Nanobody design against a Bacteroidota dehydrogenase

The target is a dehydrogenase from Bacteroidota, and the sequence used may be just one domain of it.

Target sequence: MFLMFGLSNDNTQSEIEQINSVLYDYIEGTANGEPDRLKRAFHKDFNLYFVKEDSLQVWSGKQYVANVKQGQKSNRIGKVLSIDYEGDAAVAKIEILMPARKRIYTDYLMLLKLNGNWKIIHKSFTFKNYPE

The site spans several strands, neighbouring loops and the side of a helix. The binder is a 116-residue nanobody.

Starting sequence: QVQLQESGGGLVQAGGSLRLSCVASGRISSDSAFVWFRQAPGKERKFVAAIRDGRTAYAESVKGRFTISRDNAKNTVHLQMNSLKPEDTAVYYCHSVNGGENTGYWGKGTQVTVSS

Predicted complex (target, then binder):
């Protein structure tokens, strides 16, 4: 129920909650093999970007989503570290632990609100090994 | 700095249970992850279970039998190990990691031996 009492922060909290929900569709969808959650979270033109040997690498977002099999667990644990948004644009920082590989991934995600729905349109990421 | 100390290992018959504890001395951020690894003789350390912010992950070989939990107030992590098998025999290590702080700590390990 929308409150008409002039609570300006309601829309802001609603936006952050909506963005957070999309981010956890990504985090949980990849962790638990939930491809329908990934289809909700990612825009169809989404791609992934990273550096390998000082060169830009671009992975197909369509292939990334298609590679997630229903029910296939991935031993990863993610956490949203920050969300910043303005109007219909947002950026989020996510940390994902992959304990079996002893790696820590950092994702920088960009989101846009399209037709009332927040979508991830871009992921840049890097990783490092667990600290000694 | 921070030290991790595992306890609760020992000798147990197949089908039995053990509860491992890992106590941290010193300050560990609440958003740090805790991970149990195990190492059988002559093998590499292998992932067993992890917990961060109430979210858990398990190696396939232990799903349904092991449960990881964390008590943030006591800086303690537990690994409940049920339906133990001889292949669970290993030294179990507790590990704490925080990527934002670039910190990682290993415990000294506790021996678990499961006899058939």
């Amino acid at each position: 129920m929308f409150l008409m009492f002039g609570l300006s922060n309601d829309n802001t909290q609603s936006e952050i909650e909506q963005i957070n929900s999309v981010l956890y569709d990504y985090i949980e969808g990849t962790a638990n093999g939930e491809p329908d959650r990934l289809k909700r979270a990612f825009h169809k033109d989404f791609n992934l970007y990273f550096v390998k040997e000082d060169s830009l690498q671009v992975w197909s977002g369509k292939q990334y989503v298609a590679n997630v099999k229903q029910g296939q667990k991935s031993n990863r644990i993610g956490k949203v570290l920050s969300i910043d948004y303005e109007g219909d644009a947002a950026v989020a920082k996510i940390e994902i632990l992959m304990p079996a590989r002893k790696r820590i991934y950092t994702d920088y995600l960009m989101l846009l609100k399209l037709n009332g729905n927040w979508k991830i349109i871009h992921k840049s990421f890097t990783f490092k090994n667990y600290p000694e | 700095q921070v030290q991790l100390q595992e306890s609760g290992g020992g000798l147990v018959q197949a089908g039995g249970s053990l509860r491992l504890s890992c106590v941290a001395s010193g300050r560990i951020s609440s958003d740090s992850a805790f991970v149990w690894f195990r190492q059988a003789p002559g093998k590499e350390r292998k992932f067993v279970a992890a917990i961060r912010d109430g979210r858990t992950a398990y190696a396939e070989s232990v799903k349904g039998r092991f449960t990881i939990s964390r008590d943030n107030a006591k800086n303690t992590v537990h690994l409940q190990m049920n339906s133990l098998k001889p292949e669970d025999t290993a030294v179990y290590y507790c590990h704490s990691v925080n990527g934002g702080e670039n910190t990682g700590y290993w415990g000294k390990g506790t021996q678990v031996t499961v006899s058939s």

Both chains are numbered sequentially, without an antibody numbering scheme. All structures and binding effects here are model predictions, so experiments could show something different.

At the start, the binder's CDR1 and CDR2 lie against the target's I77, K79, L97 and P99, with salt bridges from CDR2 to E28, K79 and E95. CDR3 reaches the target's E95, K128, Y130 and P131, and framework phenylalanines cover nearby residues.

1. G to S at position 100 and N to M at position 102 have an unfavorable predicted effect on binding. In CDR3, G100 hydrogen-bonds through its backbone to the target's E95, while N102 grazes K128 and P131. The variant has no reliable placement, so its new contacts are unknown. The loop may depend on glycine's flexibility at 100.

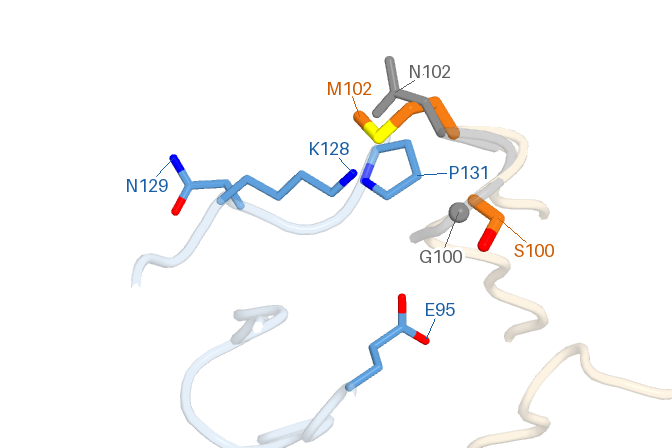
G to S at 100 and N to M at 102, with old side chains in gray, new ones in orange, and the target's E95, K128, N129 and P131 in blue. Here and below, any dashes link polar atoms that lie close in one sampled model; the description keeps to bonds found in a majority of the models.

2. Together, V to I at position 35 and G to I at position 99 push predicted binding downward. V35 in CDR1 rests on the target's P99, and the backbone of G99 in CDR3 bonds to K128. Isoleucine adds branched bulk at both places, but with no dependable model of the complex, neither can be singled out.

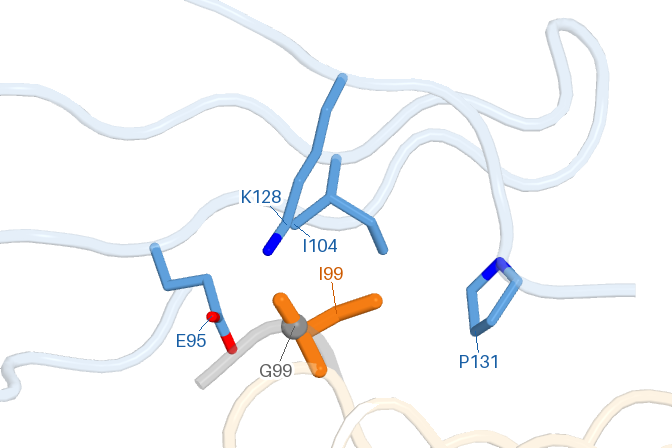
G to I at 99, near the target's E95, I104, K128 and P131.

3. With A to E at position 50 and R to K at position 52, the variant is predicted to fall far short of the starting design. In CDR2, A50 touches the target's P99, and R52 lies along I77 and K79 while pairing with E95. No convincing pose emerges. Putting a carboxylate against a nonpolar proline is one plausible cost.

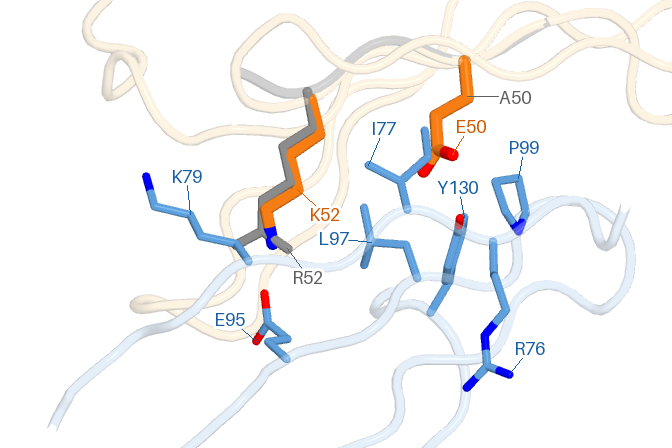
A to E at 50 and R to K at 52, overlaid on the earlier pose, near the target's I77, K79, E95 and P99.

4. For D to A at position 53 and R to W at position 55, the computed effect is strongly unfavorable. These CDR2 residues form salt bridges with the target, D53 to K79 and R55 to E28, and R55 also leans on Y24. Neither replacement is charged, which may be why the binder finds no settled position.

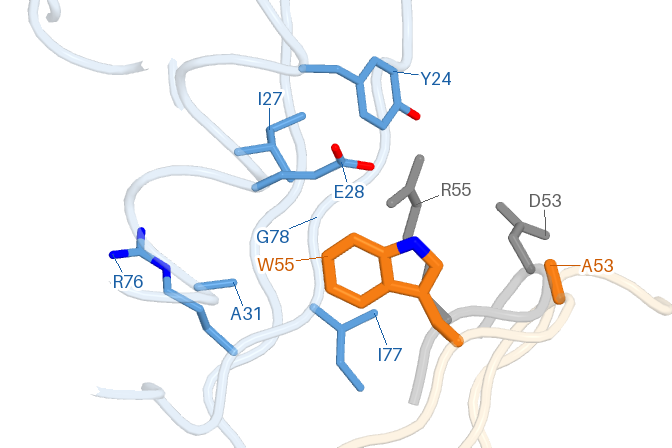
D to A at 53 and R to W at 55, near the target's Y24, I27, E28 and I77.

5. Y to H at position 58 and G to D at position 104 lower predicted binding. Y58 in CDR2 only brushes the target's N75, and G104 in CDR3 skims P131 and E132. The new pose is uncertain, and such light contacts explain little, although aspartate near the target's E132 could be repelled.

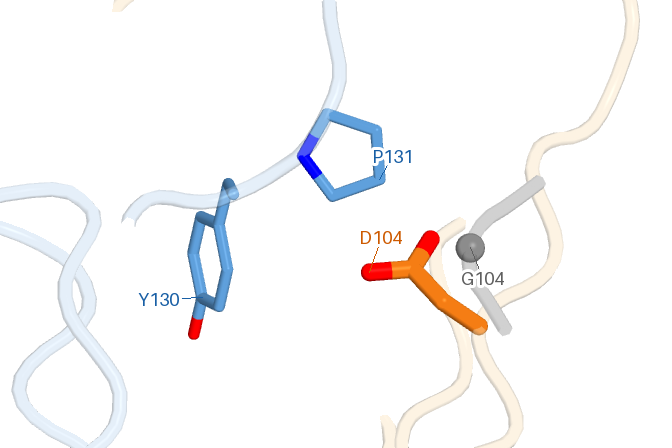
G to D at 104, beside the target's Y130 and P131.

6. The variant with V to K at position 35 and N to V at position 102 underperforms the starting design by a wide predicted margin. It cannot be placed reliably. The binder's N102 is peripheral, whereas V35 meets the target's P99, a nonpolar neighbour likely to suit a long, charged lysine poorly.

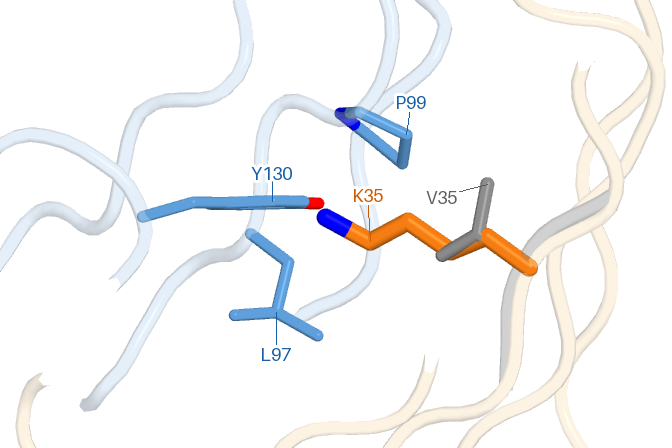
V to K at 35, overlaid on the earlier pose, near the target's L97, P99 and Y130.

7. A to N at position 57 and T to M at position 103 come out as strongly unfavorable in the model. A57 in CDR2 sits against the target's I77, and T103 in CDR3 hardly reaches P131. No trustworthy pose results, though a polar amide may be a poor partner for that isoleucine.

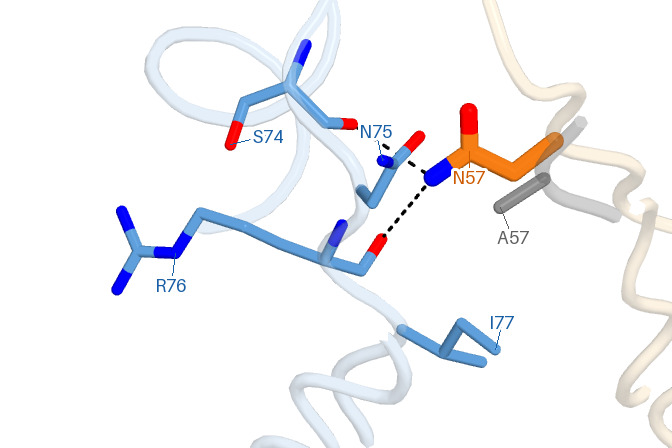
A to N at 57, near the target's S74, N75, R76 and I77.

8. N to Q at both positions 98 and 102 pushes expected binding far downward. Both CDR3 asparagines graze the target's P131, and N102 also skirts K128. The contacts do not explain why slightly longer amides leave the binder without a clear pose.

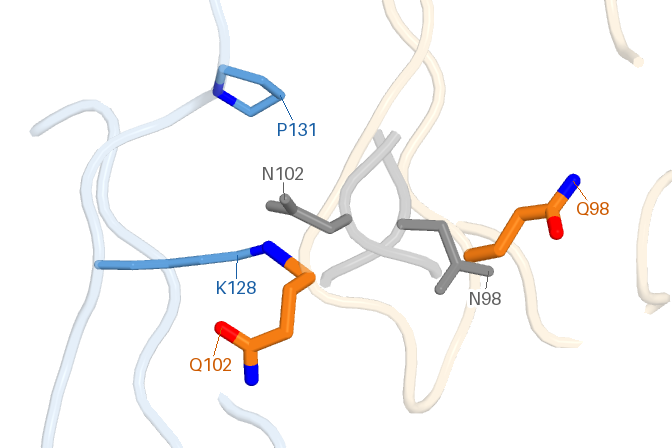
N to Q at 98 and 102, near the target's K128 and P131.

9. With A to I at position 50 and G to Y at position 99, predicted binding outperforms the starting design. The binder's I50 keeps alanine's contact with the target's P99 and extends to I77 and L97. Y99, replacing a residue with only a backbone bond to K128, lies against the target's E95, I104 and K128 and still hydrogen-bonds to the lysine. Both seem to fill available space, outweighing the loss of the binder's G100 bond to E95. This becomes the best design so far.

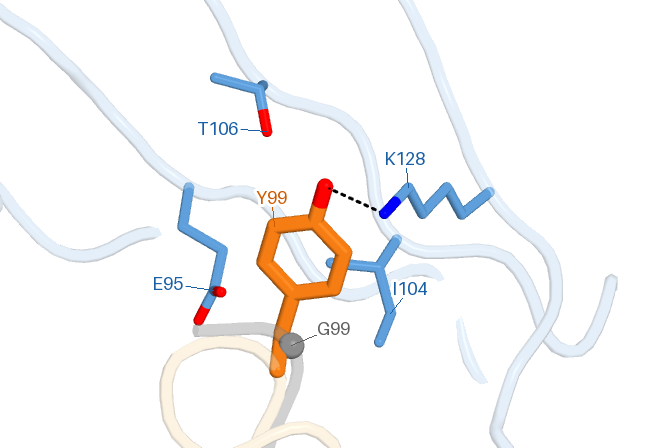
G to Y at 99, among the target's E95, I104, T106 and K128.

10. The computed effect of N to L at position 98 and N to E at position 102 is strongly unfavorable. The binder's N98 has no lasting target contact, and N102 just reaches P131. The variant has no dependable pose, and the contacts offer no reason.

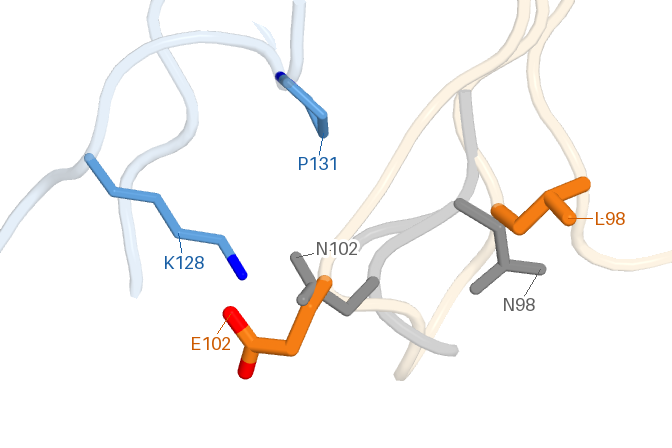
N to L at 98 and N to E at 102, near the target's K128 and P131.

11. R to L at position 52 and V to Y at position 97 push predicted binding sharply upward. R52 pairs with the target's E95 but also sits close to the like-charged K79. Leucine gives up both charge interactions and rests on I77. The binder's V97 touches Y130 and P131, whereas tyrosine spans the target's E95, L97, I104 and P131 and hydrogen-bonds to E95. Relieved repulsion and fuller coverage may both contribute, and the pair is carried forward.

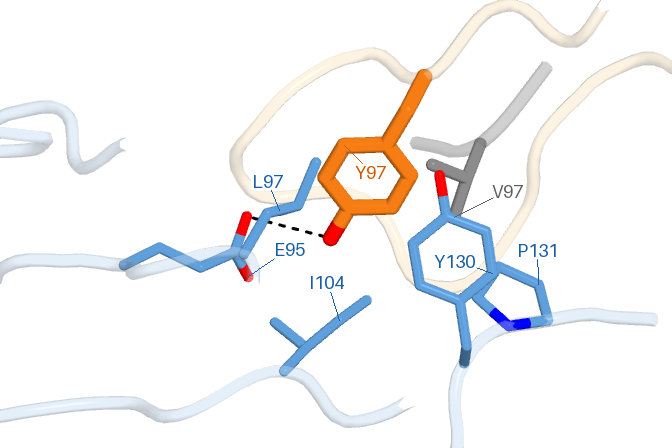
V to Y at 97, among the target's E95, L97, I104, Y130 and P131.

12. The variant with H to V at position 95 and T to I at position 103 falls far below the best design so far in predicted binding. H95 in CDR3 lies against the target's Y130 and hydrogen-bonds to it, while the shorter valine holds no stable contact. Position 103 grazes P131 either way, so losing the histidine is the likelier cause.

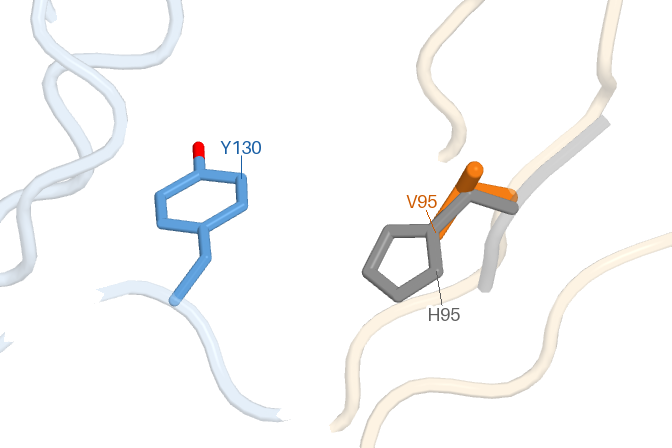
H to V at 95, beside the target's Y130.

13. V to D at position 35 and Y to I at position 97 register as unfavorable for modelled binding. The binder's D35 gains a hydrogen bond to the target's Y130, which valine only brushes, but H95 loses its own. I97 touches the target's L97, I104 and Y130 while giving up tyrosine's contacts with E95 and P131. The new bond apparently does not cover these losses.

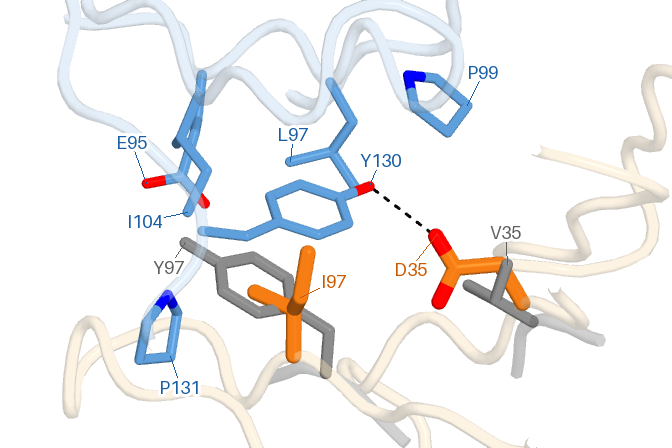
V to D at 35 and Y to I at 97, near the target's E95, L97, I104 and Y130.

14. Combined, A to R at position 33 and G to M at position 100 move expected binding downward. In CDR1, A33 scarcely meets the target's L97, while arginine presses against it and forms a salt bridge with E95. However, M100 lacks the backbone bond to E95 that G100 has by now regained. The binder's Y97 also loses its bond to E95, and H95 leaves Y130. The salt bridge seems to come at the expense of existing contacts.

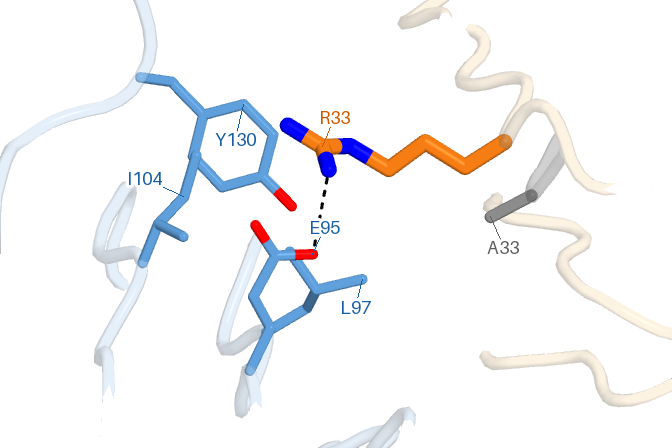
A to R at 33, near the target's E95, L97, I104 and Y130.

15. With N to E at position 102 and G to S at position 104, the variant is predicted to outperform the best design so far. The binder's N102 now hydrogen-bonds to the target's K128, and glutamate makes this a salt bridge, despite approaching the like-charged E95. S104 firms up glycine's faint contact with P131. Both are kept. The same glutamate appears in variant 10, so its value may depend on the surrounding residues.

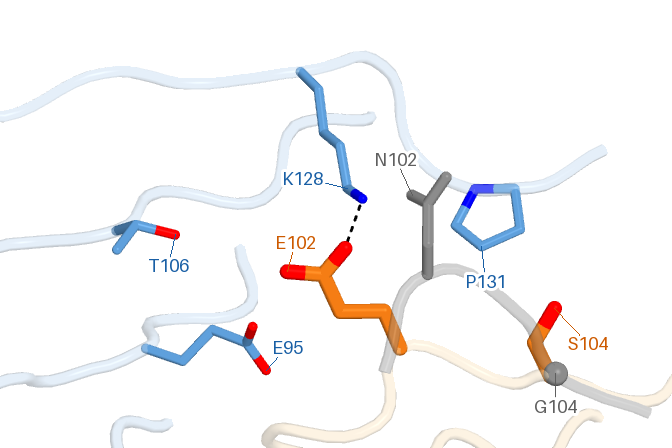
N to E at 102 and G to S at 104, near the target's E95, K128 and P131.

16. R to K at position 55 and Y to L at position 97 have a strongly unfavorable predicted effect. The binder's R55 pairs with the target's E28, lies on I77 and bonds to the backbone of G78. Lysine keeps the charge but offers fewer hydrogen-bonding directions, and leucine cannot reproduce Y97's bond to E95. Either could explain the lack of a reliable pose.

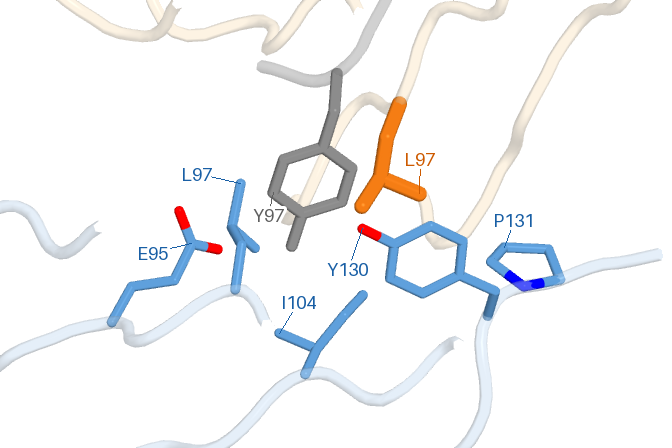
Y to L at 97, among the target's E95, L97, I104, Y130 and P131.

17. D to N at position 31 and H to F at position 95 take computed binding downward. In CDR1, N31 reduces a salt bridge with the target's K79 to a hydrogen bond. F95 stays against Y130 but cannot hydrogen-bond to it. The salt bridge from the binder's E44 to the target's K102 also disappears. Similar shapes seem insufficient without the polar pairings.

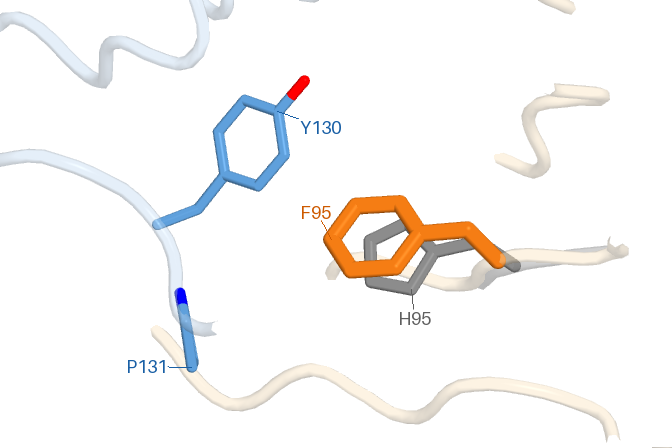
H to F at 95, beside the target's Y130 and P131.

18. The variant with G to N at position 100 and E to H at position 102 underperforms the best design so far in the model. The binder's N100 loses glycine's backbone bond to the target's E95. H102 hydrogen-bonds to E95 instead but surrenders the salt bridge with K128, apparently a poor trade.

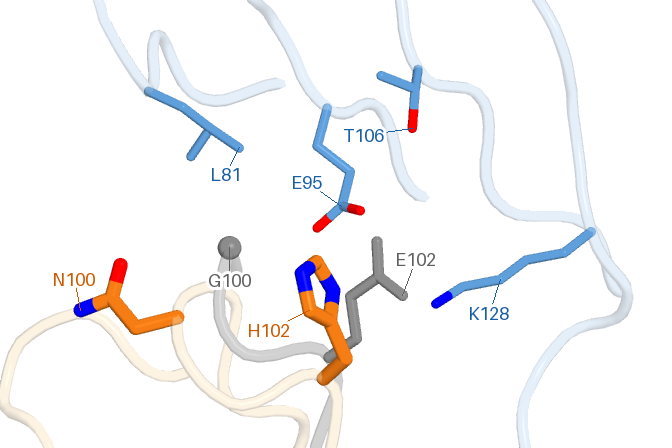
G to N at 100 and E to H at 102, near the target's L81, E95 and K128.

The best design overall is variant 15, with a confidently modelled interface and far better predicted binding than the start. It carries I50, L52, Y97, Y99, E102 and S104.

Final sequence: QVQLQESGGGLVQAGGSLRLSCVASGRISSDSAFVWFRQAPGKERKFVAIILDGRTAYAESVKGRFTISRDNAKNTVHLQMNSLKPEDTAVYYCHSYNYGEETSYWGKGTQVTVSS

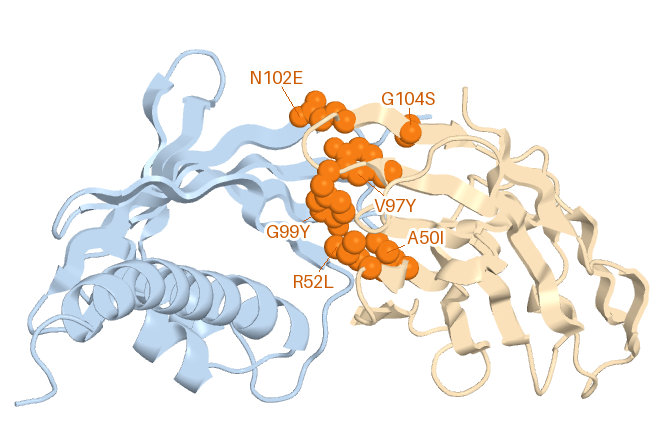
The final complex, with the target in pale blue, the binder in pale orange, and side chains that differ from the start as orange spheres.

Since every substitution is tested in a pair, individual roles remain inferences. The predictions favor aliphatic residues at binder positions 50 and 52 against the target's I77 and L97, with valine at 35 beside P99. They favor tyrosines at 97 and 99, which combine broad contact with hydrogen bonds, finally to the target's E95 and the backbone of I77. Histidine at 95 suits the target's Y130, glycine at 100 preserves a backbone bond to E95, and serine at 104 fits against P131. Around this core, they favor matched charges: the binder's D31 with K79, R55 with E28, E102 with K128, and E44 with the target's K102.

The predictions argue against charged or polar side chains at binder positions 35, 50 and 57, a positive charge beside the target's K79, any of the tested replacements for G100, and swaps that keep a residue's rough shape but discard its hydrogen bond or salt bridge.